Student: What surface does this binder cover? Its target is an ArsR family transcriptional regulator from the Bacteroidota/Chlorobiota group.

Target sequence: MIIITKTKRSSRNIDAAKLEKMAHILKSISHPLRLEVLELLEEKEPQSVAEIREQIEVEQSLLSHHLTKMKDKGVLDSFREGRNIYYRRAFPEISKIFDCMDKCDIF

Starting minibinder, 91 residues: SMSKRRRAMFVAAALSLLLSALAESGLSDEELARLLADHMMDVTSETGLEDDESVEFIFRFMRRMAKDNPRAREILRRMIPLYREARRRAS

Folding the sequences together gives this model.
């Protein structure tokens, strides 16, 4: 006799899964170069790789590596226009982090 | 070239945002405190913020952000000794 057990998400795990994803994303962006990129996009987005490079003096391959990783993690989104690739933020909590930092002027 | 102070502010703000989200979950305060302590262990190690001054700054920041949220305050209260114990064992 085969007991068909439907695989289903634990009733407690939707909140837990979202929290774990949030924690993983926040951990992945705690890198100096990635934070500089996020600060630039907070001021103006989208920006091309060339525009970001003009503002952060870094090797193009290193910048492209971090941008690709941030896109793969869902932090950034990208699109191609002509010969340029443009990036913008895709993780909405990023603005909340900057808002939180702005509230703490005594720190 | 992000300064140590700015790294600490970002980490503290990110942990505060995570704490606020944890306070809305259905998990127990103890489970949430352990999750937060584990996350803080990872982040402070990776960002070079393991020194007492940086850790104290992060805790003060989080306490201030949690001031008006009783559940967040309780989770944080439970997390702090868990983090300190984990730090001692890792040293």
């Amino acid at each position: 006799m085969i007991i068909i057990t439907k695989t289903k998400r634990s009733s407690r795990n939707i909140d837990a899964a979202k929290l774990e994803k949030m924690a993983h994303i926040l951990k992945s962006i705690s890198h100096p170069l990635r934070l500089e990129v996020l600060e630039l996009l907070e001021e103006k987005e989208p920006q091309s790789v060339a525009e970001i490079r003009e503002q952060i003096e870094v090797e193009q391959s290193l910048l492209s590596h971090h941008l690709t990783k941030m896109k793969d993690k869902g932090v950034l989104d990208s699109f191609r226009e002509g010969r340029n690739i443009y990036y913008r933020r895709a993780f909405p909590e990023i603005s909340k982090i900057f808002d939180c930092m702005d509230k703490c002027d005594i720190f | 070239s992000m300064s140590k102070r700015r790294r600490a502010m970002f980490v503290a703000a990110a942990l505060s945002l995570l704490l606020s989200a944890l306070a809305e979950s259905g998990l127990s305060d103890e489970e949430l405190a352990r999750l937060l302590a584990d996350h803080m262990m990872d982040v402070t190690s990776e960002t070079g913020l393991e020194d007492d001054e940086s850790v104290e700054f992060i805790f003060r920041f989080m306490r201030r952000m949690a001031k008006d949220n009783p559940r967040a305050r309780e989770i944080l209260r439970r997390m702090i000794p868990l983090y300190r114990e984990a730090r001692r064992r890792a040293s």

Tutor: It covers a largely hydrophobic, helical surface with charged edges, plus the target's C-terminal loop. Every structure and outcome here is a computed prediction, with no assay behind it. Each step makes substitutions in the binder and is compared with the template, the best design so far.

Student: Take Arg5Met + Val11Ile, in helix 1. Arg5 hydrogen-bonds to the backbone of target Phe107, while Val11 has no stable contact. Is predicted binding better, worse or the same?

Tutor: Far better, so this becomes the template. Met5 has no stable contact, and Ile11 only grazes target Ser30 and Leu35. Binder Arg7 gains target Pro32 and Leu35, and binder Val43 gains Leu26, while packing on target Lys27 and Glu93 is lost. The interface may settle differently, but neither substitution can be credited alone.

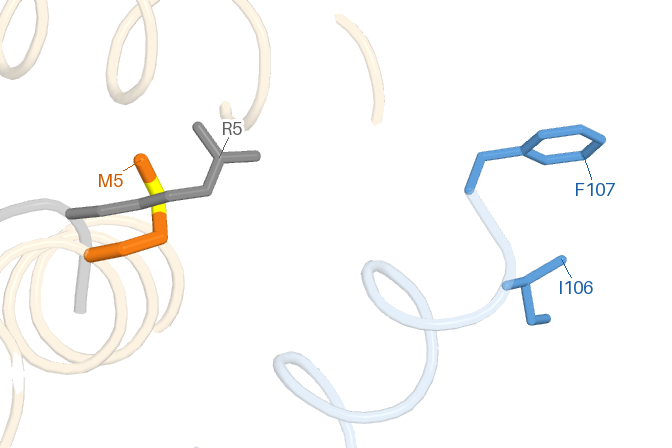
Arg5Met near target Ile106 and Phe107, with the old side chain gray, the new one orange and target residues blue. Only one of the repeated predictions is pictured each time, with dashes for its possible hydrogen bonds; the discussion ignores those that don't recur across predictions.

Student: Arg64, in helix 3, now has no lasting target contact. Would Arg64Glu bind more weakly or more strongly?

Tutor: More weakly, the prediction says. Glu64 meets target Ile106, and binder Phe57 meets target Phe107, but these gains don't explain the decline.

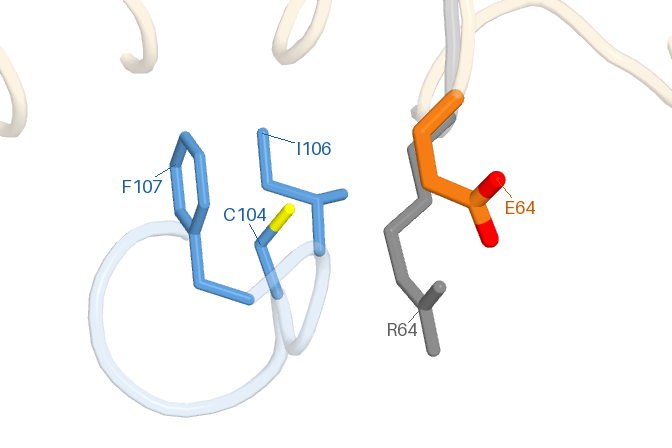
Arg64Glu near target Cys104, Ile106 and Phe107.

Student: Is Arg7Met + Val43Thr worth pursuing? Arg7 rests against target Pro32 and Leu35, and Val43, in helix 2, against Leu26 and Ser30.

Tutor: No, it is predicted to bind far worse. Met7 keeps both partners, while Thr43 keeps only target Leu26. Losing a charge or placing a hydroxyl beside leucine could each be costly.

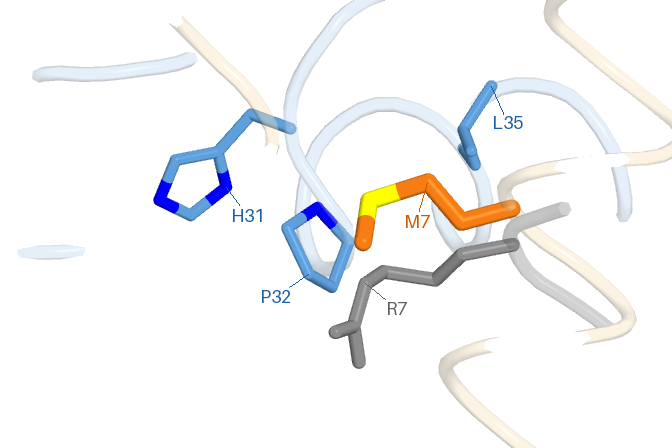
Arg7Met near target His31, Pro32 and Leu35.

Student: In helix 3, Phe61 touches target Cys100 and Cys104, and Met65 touches Cys100 and Lys103. Is Phe61Thr + Met65Phe an improvement?

Tutor: No, a large predicted regression, with no reliable placement on the target. Threonine may leave a gap, or rigid phenylalanine may fit poorly where flexible methionine sits.

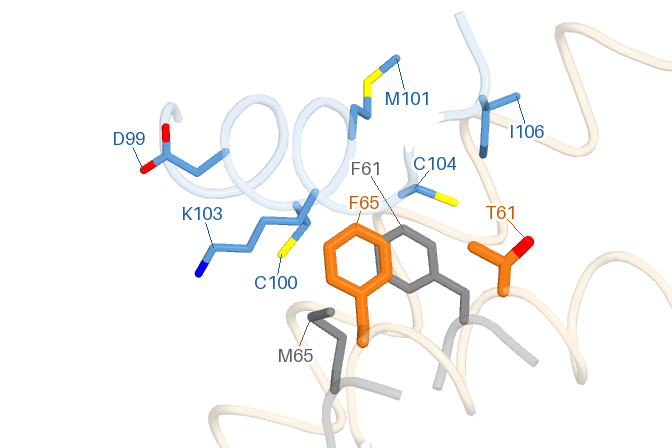
Phe61Thr + Met65Phe near target Cys100, Lys103 and Cys104.

Student: Met9, in helix 1, lies against target Met101. Is Met9Arg better, worse or the same?

Tutor: Worse, as computed. Arg9 keeps that contact and hydrogen-bonds to the backbone of target Met101, Cys104 and Ile106, but binder Leu18 loses target Met22. Perhaps the new bonds cannot repay the cost of taking a charge partly out of water.

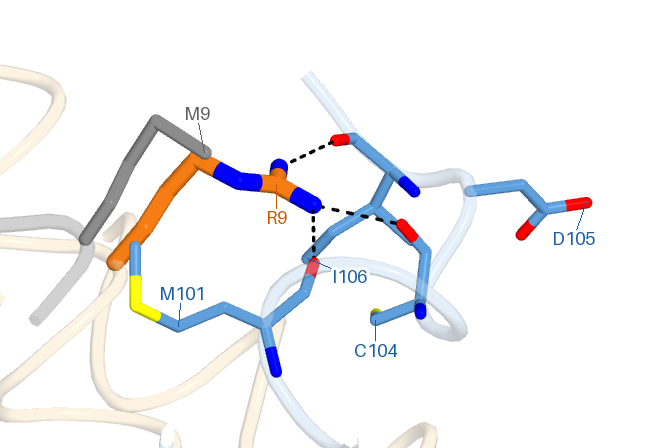
Met9Arg near target Met101, Cys104, Asp105 and Ile106.

Student: Phe10, in helix 1, nestles among target Leu35, Leu38, Ile97, Phe98 and Met101. Binder Phe57, in helix 3, has no stable partner. Would Phe10Met + Phe57Val weaken or strengthen binding?

Tutor: Much weaker binding is expected. Met10 loses target Ile97, and Val57 only brushes Ile106. Methionine probably fills this hydrophobic pocket less well than a ring, though Val57 may share the blame.

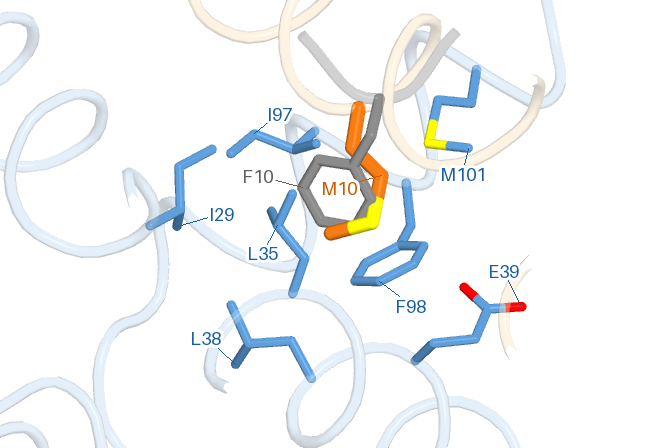
Phe10Met among target Leu35, Leu38, Ile97, Phe98 and Met101.

Student: Is Phe10Met + Leu17Gln worth following up? It replaces the same ring, along with helix 1's contact with target Lys96 and Ile97.

Tutor: No, modelled binding is worse. Gln17 keeps both partners, while Met10 loses target Leu38 and Ile97. That again suggests the ring matters, although neither step isolates it.

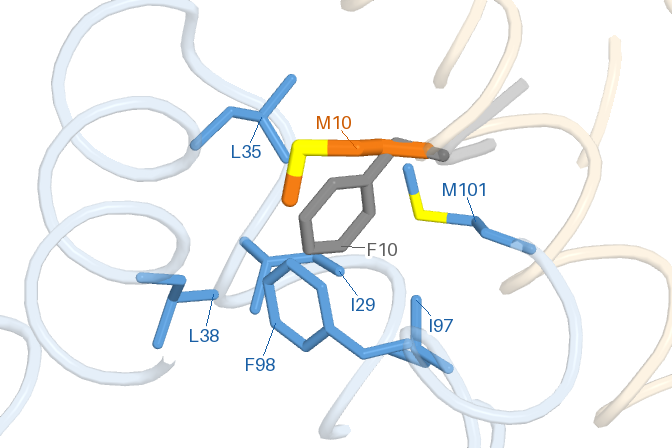
Phe10Met among target Ile29, Leu35, Leu38, Ile97 and Phe98.

Student: Leu32, in helix 2, only skims target Leu19. Does Leu32Tyr improve binding?

Tutor: No, the prediction drops sharply. Tyr32 also skims Leu19, and binder Leu18 loses target Met22. The larger ring may disturb how the binder's own helices pack.

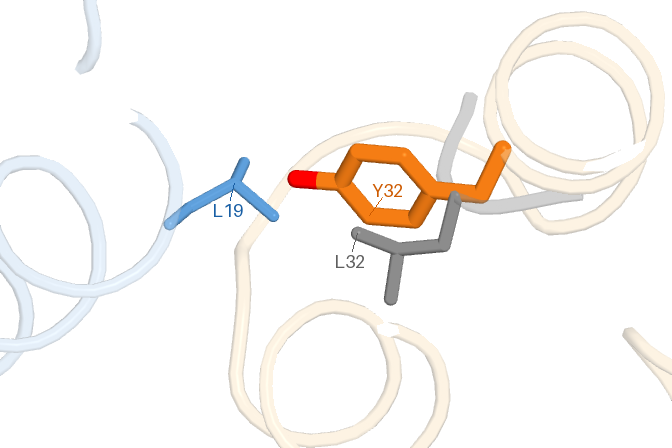
Leu32Tyr near target Leu19.

Student: Leu18, in helix 1, touches target Met22, and binder Val43 touches target Leu26 and Ser30. How does Leu18Glu + Val43Trp compare with the template?

Tutor: Far worse in the prediction, and no dependable bound arrangement emerges. A buried charge, an oversized ring or both could be responsible.

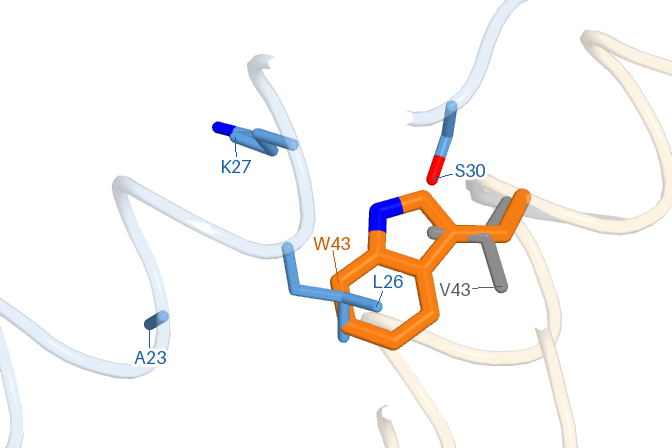
Val43Trp, overlaid on the template's pose, near target Ala23, Leu26, Lys27 and Ser30.

Student: Would Leu18Val alone, at that same contact with target Met22, bind more weakly or more strongly?

Tutor: Far more weakly, by the computation. Val18 still reaches Met22, so the contacts alone don't explain it. Valine is shorter and less suited to helices than leucine, which may loosen the fit.

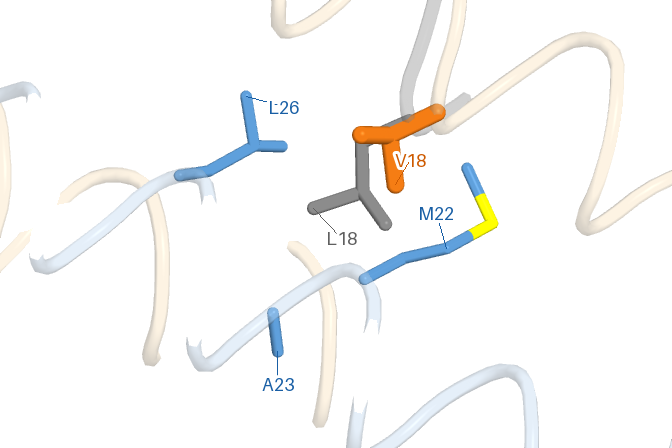
Leu18Val near target Met22, Ala23 and Leu26.

Student: Does Phe61Leu + Arg64Tyr merit pursuing? Phe61 covers target Cys100 and Cys104, while binder Arg64 lacks a steady partner.

Tutor: No, predicted binding is far worse, and the binder's position is uncertain. Both variants lacking Phe61 fare this way, hinting that its ring matters, but each carries another substitution.

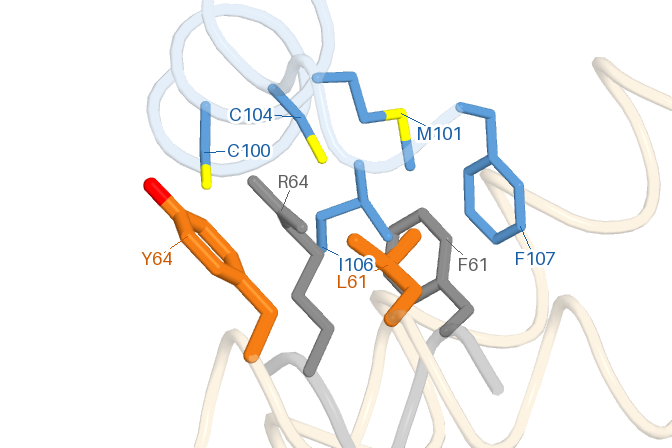
Phe61Leu + Arg64Tyr near target Cys100, Cys104, Ile106 and Phe107.

Student: Is Leu18Lys, replacing the leucine against target Met22, an improvement?

Tutor: No, a large computed regression, without a trustworthy complex to inspect. Together with the glutamate and valine variants, it suggests this position needs both leucine's hydrophobicity and its shape.

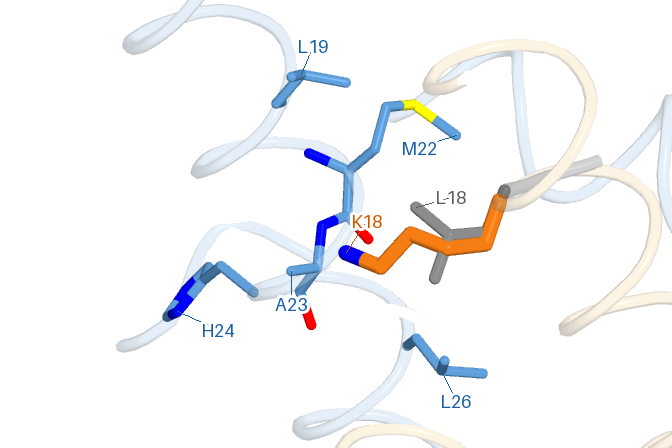
Leu18Lys, overlaid on the template's pose, near target Leu19, Met22, Ala23 and Leu26.

Student: Ala14, in helix 1, sits against target Ile97. Is Ala14Trp better, worse or unchanged?

Tutor: Far worse, as modelled, with no convincing docked arrangement. The helix probably lies too close to the target here to accommodate tryptophan.

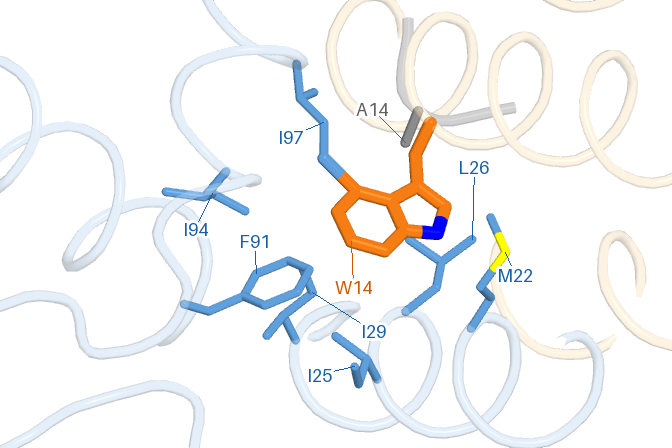
Ala14Trp near target Met22, Leu26, Ile29 and Ile97.

Student: Arg6, in helix 1, forms a salt bridge with target Glu39 and touches Met101. Would Arg6Tyr be weaker or stronger?

Tutor: Much weaker, the prediction suggests. Tyr6 touches both residues but cannot form the salt bridge, so the charge pairing probably matters more than contact alone.

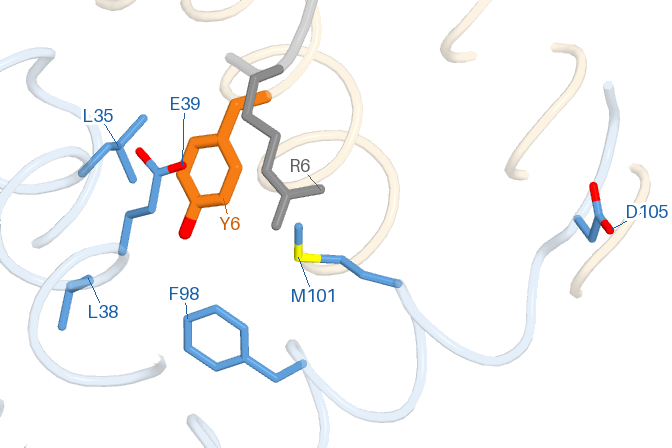
Arg6Tyr near target Leu35, Glu39 and Met101.

Student: Met2, in the binder's opening loop, lies across target Leu35, Glu36 and Glu39. Is Met2Asn worth pursuing?

Tutor: No, it is expected to bind far worse. Asn2 holds no stable contact, and binder Arg6 loses target Met101. Methionine's long nonpolar chain may pin down this end of the binder, as short, polar asparagine cannot.

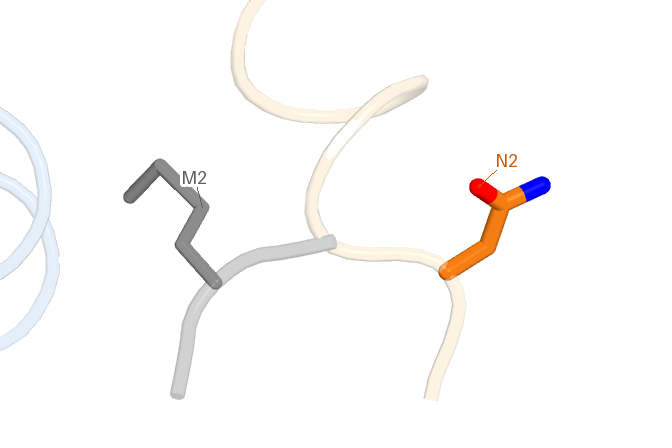
Met2Asn, with the old binder overlaid on the new pose and no target residue close enough to draw.

Student: His39, in helix 2, touches target Ala23. Does His39Thr improve binding?

Tutor: Yes, a predicted improvement, and it becomes the template. Thr39 touches target Ala23 and Lys27. Binder Ala14 and Leu18 gain target Leu26, and binder Ala21 gains Met22, although binder Met2 loses Glu36 and Val43 loses Leu26. The smaller side chain may let helix 1 settle closer.

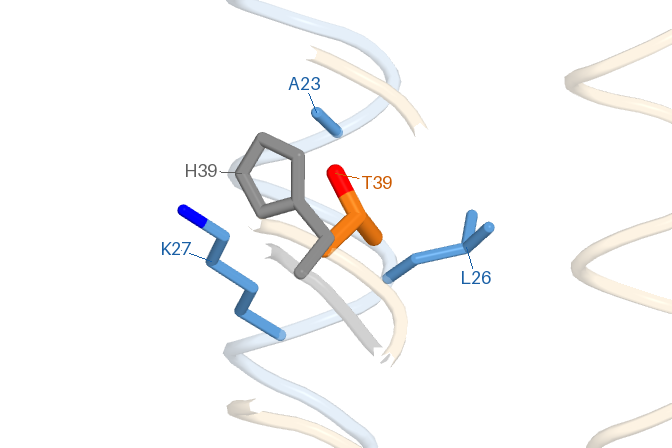
His39Thr near target Ala23, Leu26 and Lys27.

Student: Glu46, also in helix 2, rests on target Ser30. Is Glu46Gly better, worse or the same?

Tutor: Better, in the prediction, so it is carried forward. Gly46 only brushes target Ser30, His31 and Pro32, while binder Val43 regains target Leu26 and binder Arg64 meets Ile106. Removing a charged side chain may ease the approach to this target loop.

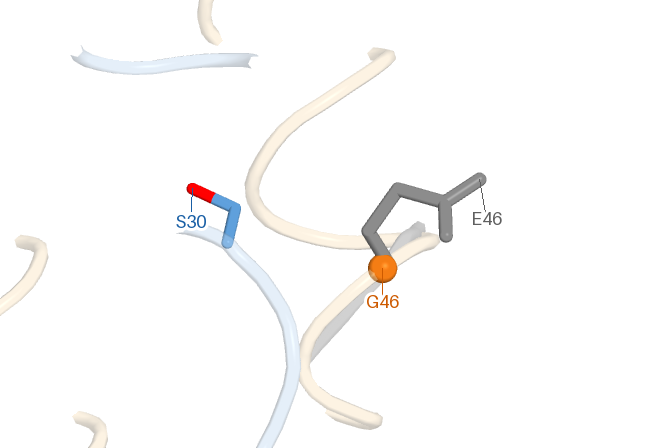
Glu46Gly near target Ser30.

Student: Which design is best overall?

Tutor: The one carrying Arg5Met + Val11Ile + His39Thr + Glu46Gly. It is predicted to bind far better than the start, with a confidently modelled interface.

Its sequence: SMSKMRRAMFIAAALSLLLSALAESGLSDEELARLLADTMMDVTSGTGLEDDESVEFIFRFMRRMAKDNPRAREILRRMIPLYREARRRAS

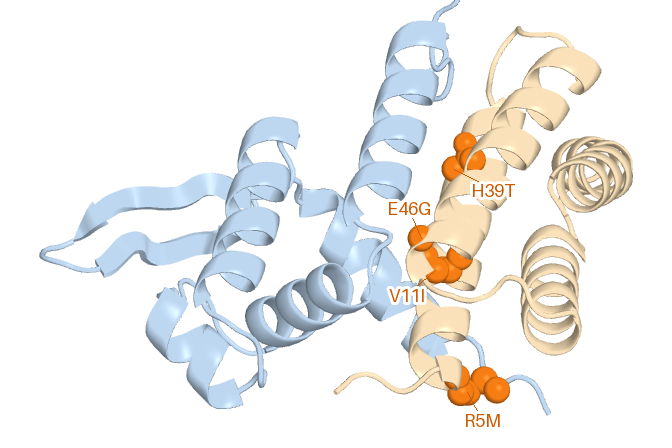
The whole final complex, with the target pale blue, the binder pale orange and side chains that differ from the start as orange spheres.

Student: So what does this target want from a binder?

Tutor: The predictions favor a closely fitted hydrophobic face on helix 1: leucine at 18 against target Met22 and Leu26, a small residue at 14, and methionine over arginine at 9. At one end, they favor binder Met2 across target Leu35 and a positive charge at 6 opposite target Glu39.

Paired substitutions suggest, less firmly, keeping binder Phe10 in the pocket around target Ile97 and Phe98, and binder Phe61 over target Cys100 and Cys104. Along helix 2, the predictions prefer smaller residues, threonine at 39 and glycine at 46, facing the target from Ala23 to Pro32.

They disfavor charge or a shorter branch at binder position 18, large rings at 14 and 32, and glutamate at 64. Added contacts alone are a poor guide, so aim for side chains whose size and polarity match the surface they meet.